Interviewer: What chemical problem does this site on the transcriptional corepressor LEUNIG pose?

Designer: It mixes greasy and aromatic side chains on strands with polar, often charged loops, so a binder must cover the former while satisfying the latter. Every structure and outcome here is computed, with no experiment to confirm it.

Interviewer: The target sequence is: MQGHAKDIQSVCWDSAGDYLASVSEDAVRIWSFTSGQDGEFVNELNCSGNKFQTCVFHPAHPSLLVIGCYESLELWDIREKNAMTFNNAHDGLIAALAASSATGKVASVSHDRLVKLWK

The starting binder, an 81-residue minibinder, is: GLSQAEKRARFREYLSQIPNPRIRKRAELFVDFLDSDDSVLDVEREGDELVIRVRRPDGTYELTVDFADPNAEPRFRVIRN

Structure prediction before any mutation:
Amino acid sequence: MQGHAKDIQSVCWDSAGDYLASVSEDAVRIWSFTSGQDGEFVNELNCSGNKFQTCVFHPAHPSLLVIGCYESLELWDIREKNAMTFNNAHDGLIAALAASSATGKVASVSHDRLVKLWK
Amino acid sequence: GLSQAEKRARFREYLSQIPNPRIRKRAELFVDFLDSDDSVLDVEREGDELVIRVRRPDGTYELTVDFADPNAEPRFRVIRN
Repeated sequence: MQGHAKDIQSVCWDSAGDYLASVSEDAVRIWSFTSGQDGEFVNELNCSGNKFQTCVFHPAHPSLLVIGCYESLELWDIREKNAMTFNNAHDGLIAALAASSATGKVASVSHDRLVKLWK
Repeated sequence: GLSQAEKRARFREYLSQIPNPRIRKRAELFVDFLDSDDSVLDVEREGDELVIRVRRPDGTYELTVDFADPNAEPRFRVIRN
């Protein structure tokens, strides 16, 4: 699984283990394992502003990736070209994301000292 | 004024009027991602624009859908308190 121009900072699996997302500052790449044991490149999202930091797959929306980008969240359906950007979701660096299958929610934590919940 | 249940029903009605299914899905996702028991949903049609607002304790999240251009991406902004 090659193709990132910069260091990979984060990875996450979807809940079924069919897709892996790999995150570098400049791009998020999606790899499919549905056709075998080797990941096949599916799609990528390129940075258009704030550098990518981390990601999780949304626990309740198949194929939806939630990406933390400095102060912004990006919601990306991995089958689409573009994401929906929630600028200024936090007032500081988004340090981590967590997904809860039990509640269907995503949590974000930030250097602004807040935890926010998204559904 | 309308109850939250009535406002959500009104949102569903406006949602069905968005002709592009990809844009319709994004508007639905916007509300699903942001709306909660602690938020207030408000939806207004202003000419050729649909303005969707979710007022949360941390700010107001606004999405604008342009009916005049059915392929235009919705516009997003956050308004802090």

How do they meet?

Designer: The binder's second helix lays Leu29, Phe30 and Phe33 against the target's hydrophobic strands, while its own strands and loops reach toward target Asn87, Asp91 and Lys116. Each variant is built on the best design so far, the incumbent, and compared with it.

Interviewer: In your view, is Phe33Tyr a gain or a loss for binding?

Designer: A large predicted loss. Binder Phe33 nestles among target Leu73, Leu75, Phe86 and Trp118, with a backbone hydrogen bond to Lys119. With tyrosine, no reliable pose emerges. Presumably the hydroxyl is poorly accommodated in that greasy pocket.

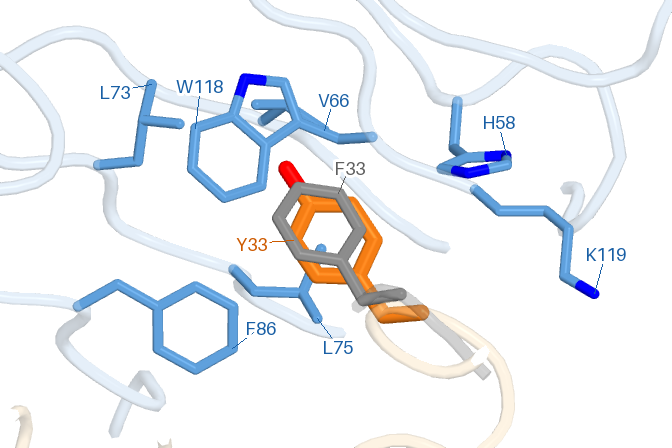
Phe33Tyr, old side chain gray and new orange, with target residues including Leu73, Phe86 and Trp118 in blue. The close-ups each come from a single predicted structure, whose polar contacts are dashed; the text goes by what most predictions agree on, which may be fewer bonds.

Interviewer: True or false: Phe33Met+Arg80Met would cost some binding.

Designer: True, binding is predicted to fall. Met33 keeps target Leu75 and Trp118 but loses Leu73 and Phe86. In a binder loop, Arg80 had a salt bridge to target Asp91 and a hydrogen bond to the Asn88 backbone; methionine merely rests against His90 and Lys116. Either change could be responsible.

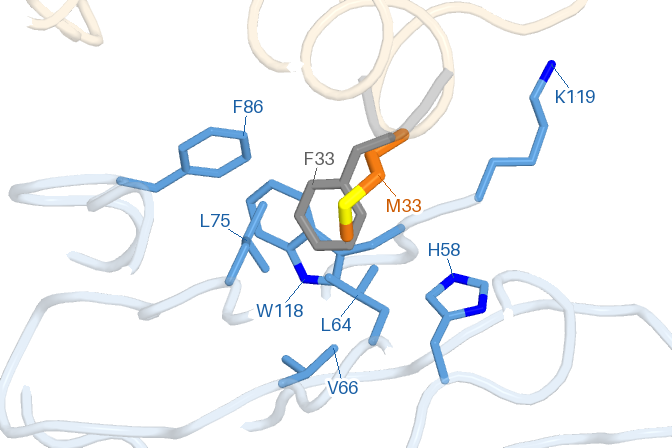
Phe33Met beside target Leu75, Phe86 and Trp118.

Interviewer: Is binding diminished with Asp35Ser?

Designer: No, it is predicted to be about the same. Either residue at this loop position only grazes target Lys119, so the charge seems to matter little. The incumbent stays.

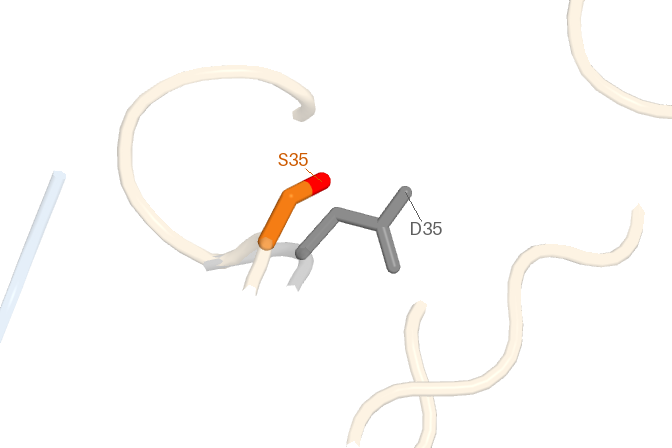
Asp35Ser, with no target residue near enough to draw.

Interviewer: Comment on whether Arg56Leu+Arg80Ile favours or disfavours binding.

Designer: The prediction strongly disfavours it, and finds no dependable pose. Arg56, on the binder's second strand, lies against target Trp118 and hydrogen-bonds to the Leu117 backbone. Aliphatic side chains can replace neither that bond nor Arg80's salt bridge, though their separate costs are unknown.

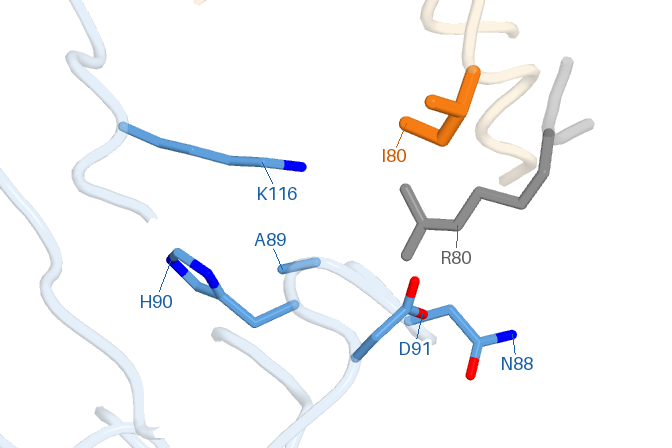
Arg80Ile near target Asn88, Asp91 and Lys116.

Interviewer: Does Leu29His+Phe33Gln improve binding, or is it a liability?

Designer: It's a severe predicted liability. Binder Leu29 covers target Leu64 and Leu75, next to Phe33's pocket. Making both positions polar probably spoils that hydrophobic face, and the variant has no trustworthy placement.

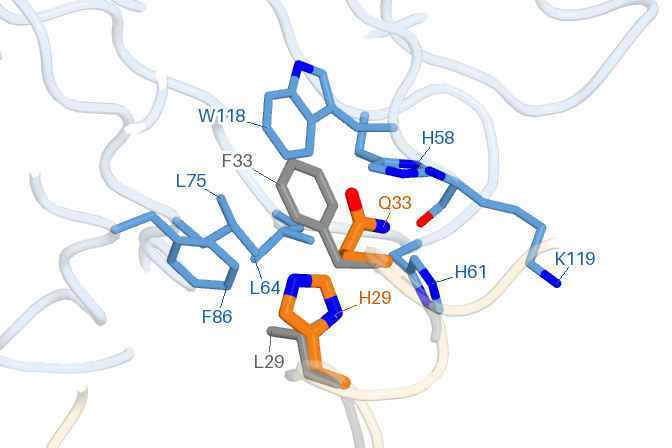
Leu29His+Phe33Gln laid onto the earlier pose, near target Leu64, Leu75 and Phe86.

Interviewer: Quick check on Phe30Ile: gain, loss, or wash?

Designer: A predicted wash. Isoleucine keeps this helix position's contact with target Phe86 and adds Met84, while nearby contacts reshuffle. A ring seems optional here, but the incumbent keeps Phe30.

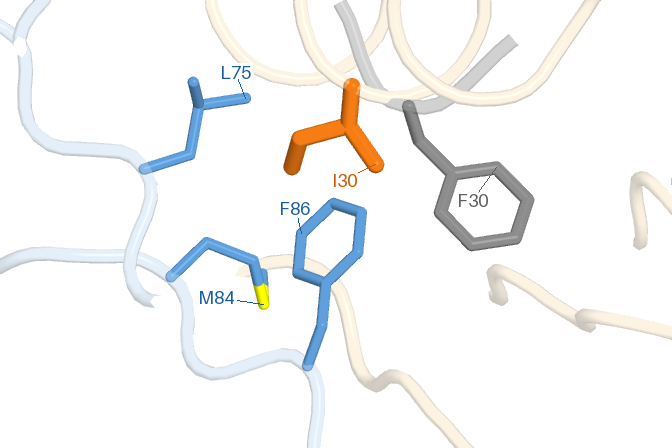
Phe30Ile beside target Leu75, Met84 and Phe86.

Interviewer: Would you call Leu29Pro+Phe33Tyr a gain or a loss?

Designer: Seemingly a heavy loss, with no credible modelled pose. Proline tends to disrupt helices and lacks leucine's reach toward target Leu64. But Tyr33 alone has a similar outcome, so this says little about proline.

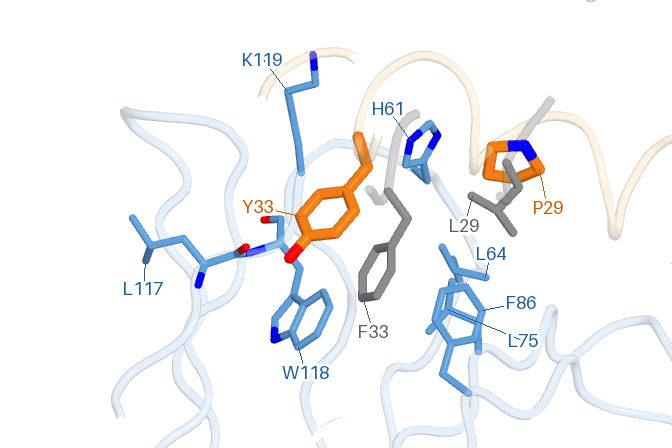
Leu29Pro+Phe33Tyr laid onto the earlier pose, near target Leu64, Leu75 and Trp118.

Interviewer: True or false: Phe33Ser would cost some binding.

Designer: True, and the predicted cost is large. The pose becomes uncertain. Small, polar serine would probably leave the space between target Leu73, Phe86 and Trp118 unfilled.

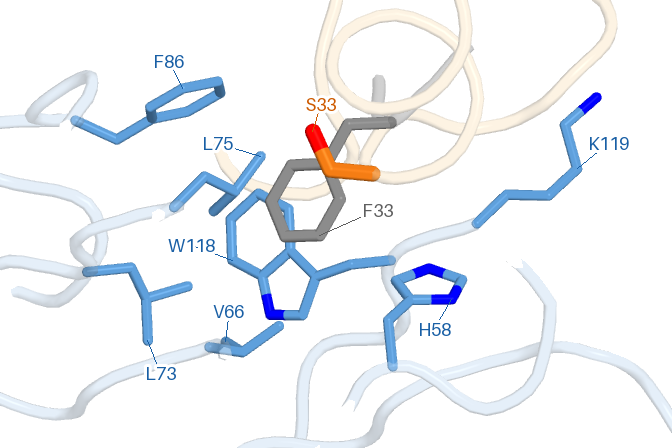
Phe33Ser laid onto the earlier pose, among target Leu73, Phe86 and Trp118.

Interviewer: Is binding diminished with Phe33Arg+Arg80Ile?

Designer: Yes, sharply, in a prediction that settles on no pose. The pair would put a charge into the hydrophobic pocket and remove the one that meets target Asp91. Both are plausible causes.

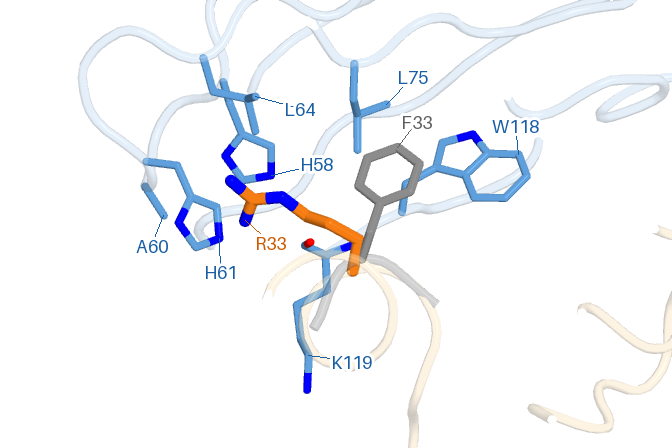
Phe33Arg laid onto the earlier pose, near target Leu75, Trp118 and Lys119.

Interviewer: Comment on how Phe76Tyr affects binding.

Designer: It favours predicted binding and becomes the incumbent. On the binder's fourth strand, the ring still lies against target Phe86 and Asn87, and now hydrogen-bonds to the Asn87 backbone. A hydroxyl with a polar partner within reach likely explains the gain.

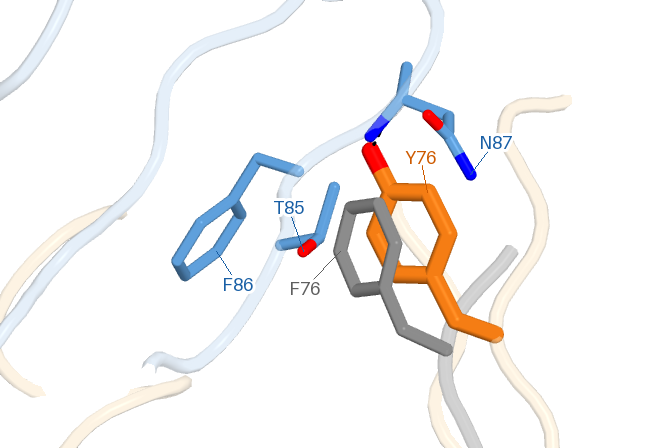
Phe76Tyr beside target Thr85, Phe86 and Asn87.

Interviewer: Is Phe33Tyr+Tyr61Trp an improvement or a liability?

Designer: A major predicted liability, with no convincing pose. Tyr61, on the binder's third strand, leans on target Trp118, where a bigger ring might crowd. However, Tyr33, replacing a ring that now also touches target Val66, could account for everything.

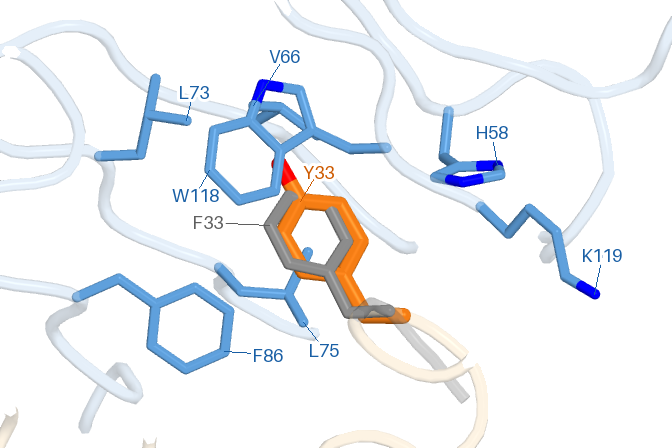
Phe33Tyr among target Val66, Leu73, Phe86 and Trp118.

Interviewer: And Lys25Arg+Val78Ser: gain, loss, or wash?

Designer: A predicted gain, and both changes carry forward. On the binder's helix, Lys25 has by now paired with target Asp77 and Glu80; arginine keeps only Asp77 and sits near the like-charged Arg79. On the fourth strand, Val78 hardly reached the target, whereas serine hydrogen-bonds to the Asn87 backbone, a bond that binder Tyr76 gives up. With contacts traded like this, neither change can claim the credit.

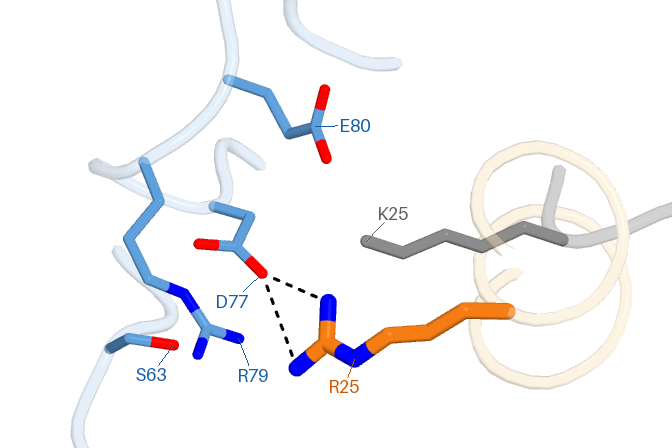
Lys25Arg near target Asp77, Arg79 and Glu80.

Interviewer: How do you see Leu34Pro+Tyr61Phe, as a gain or a loss?

Designer: A gain in the prediction, making this the incumbent. Pro34 keeps leucine's contacts with target Phe86 and Trp118, and may stiffen the loop after the helix. Binder Tyr61 has shifted to touch only Phe86, while phenylalanine reaches Trp118 too. Better packing against those aromatics may help, but the changes aren't separated.

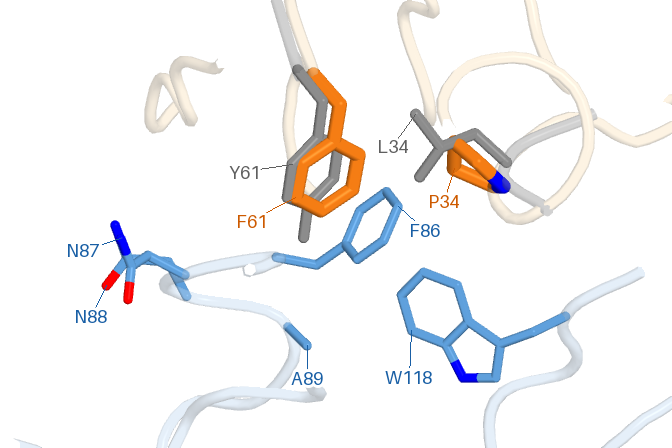
Leu34Pro+Tyr61Phe near target Phe86, Asn87 and Trp118.

Interviewer: True or false: Phe61Tyr+Ser78Val would cost some binding.

Designer: True, a great deal is predicted to go. Tyr61 gains a hydrogen bond to the target's Asn87 backbone but leaves Trp118, and Val78 loses serine's bond. Binder Asp58 also loses its salt bridge to target Lys116. Both restored residues come from the starting design, so their worth may depend on their neighbours.

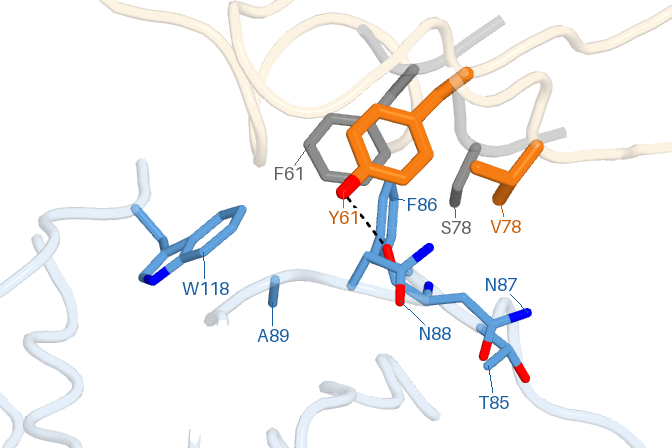
Phe61Tyr+Ser78Val near target Phe86, Asn87 and Trp118.

Interviewer: Is binding diminished with Leu29Asn+Asp58Tyr?

Designer: Yes, greatly, by prediction, and no pose is reliable. Asparagine puts a polar group where leucine now covers target His61 and Leu64, and tyrosine removes the loop charge that pairs with target Lys116. Either could hurt.

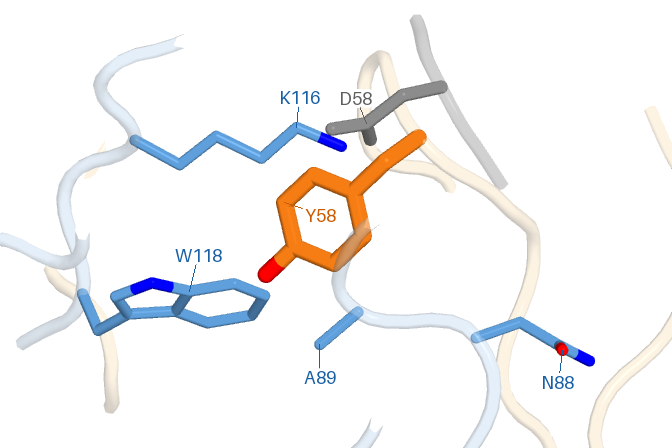
Asp58Tyr laid onto the earlier pose, near target Lys116 and Trp118.

Interviewer: Comment on whether Arg25Lys+Arg80Gln favours or disfavours binding.

Designer: It strongly disfavours modelled binding. Neither new residue holds a lasting contact, so the salt bridges to target Asp77 and Asp91 go, along with the hydrogen bond to Asn88. Lysine did form salt bridges in an earlier incumbent, so the contacts don't explain why it lets go here.

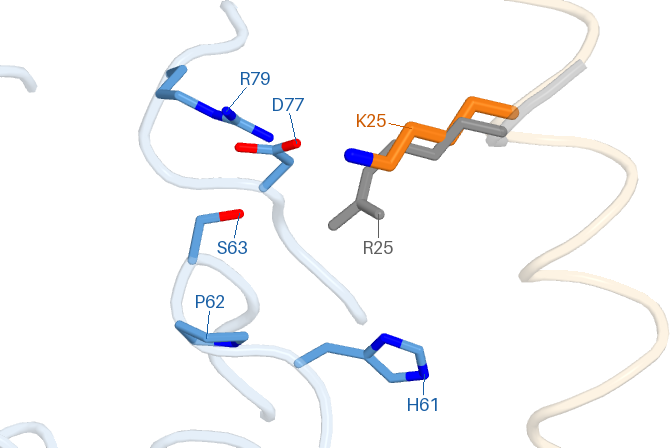
Arg25Lys near target Ser63, Asp77 and Arg79.

Interviewer: Does Arg25Gln+Phe33Trp improve binding, or is it a liability?

Designer: It's a large predicted liability. Neutral Gln25 loses the salt bridge to target Asp77. Trp33 stays in the pocket and adds target Val106 and Lys119, but leaves Leu73. The lost charge, the bulkier ring or both may be to blame.

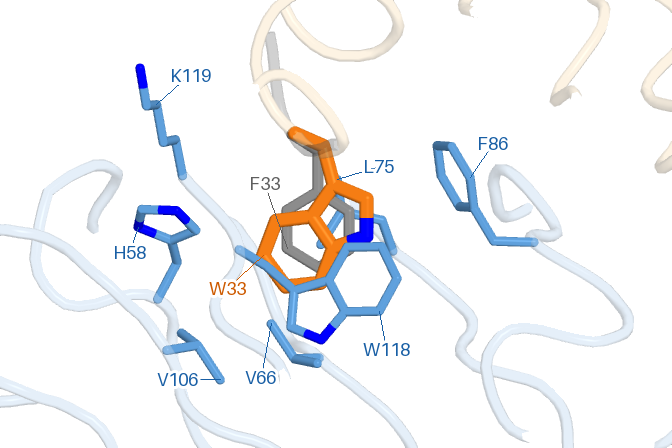
Phe33Trp among target Val66, Phe86, Val106 and Trp118.

Interviewer: Which design is best overall?

Designer: The one carrying Lys25Arg+Leu34Pro+Tyr61Phe+Phe76Tyr+Val78Ser. It is predicted to bind far better than the start, with a confidently modelled interface.

Its sequence is: GLSQAEKRARFREYLSQIPNPRIRRRAELFVDFPDSDDSVLDVEREGDELVIRVRRPDGTFELTVDFADPNAEPRYRSIRN

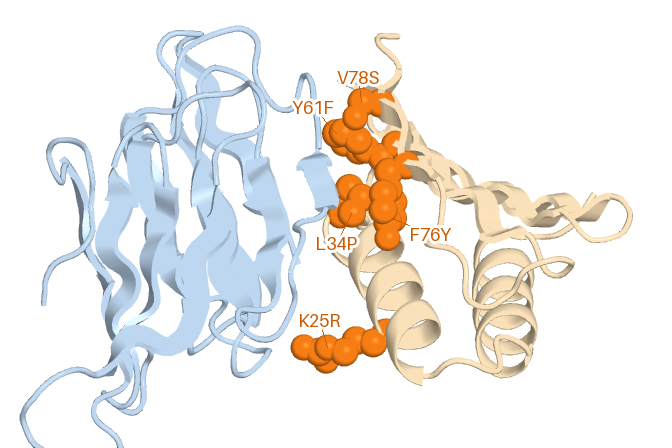
The final complex, with the target pale blue, the binder pale orange and side chains that differ from the start as orange spheres.

Interviewer: What does this target want from a binder?

Designer: The predictions favour a hydrophobic centre built on binder Phe33, filling the pocket of target Val66, Leu73, Leu75, Phe86 and Trp118. Every variant replacing it fares worse, though only tyrosine and serine appear alone. Around it they favour nonpolar side chains: Leu29 on target Leu64, phenylalanine or isoleucine at binder position 30, and Pro34 with Phe61 against target Phe86 and Trp118.

At the rim they favour complementary charges: binder Arg25, Arg80 and Asp58 facing target Asp77, Asp91 and Lys116, respectively. They also favour hydrogen bonds to the target's backbone, from binder Arg56 to Leu117 and Ser78 to Asn87. This evidence comes from paired changes, so individual contributions are uncertain. Binder Tyr76 helps on its own, though it ends up resting on target Met84, and binder position 35 tolerates serine.

The predictions argue against putting polar groups in the central pocket, leaving it underfilled, or stripping the charges around it.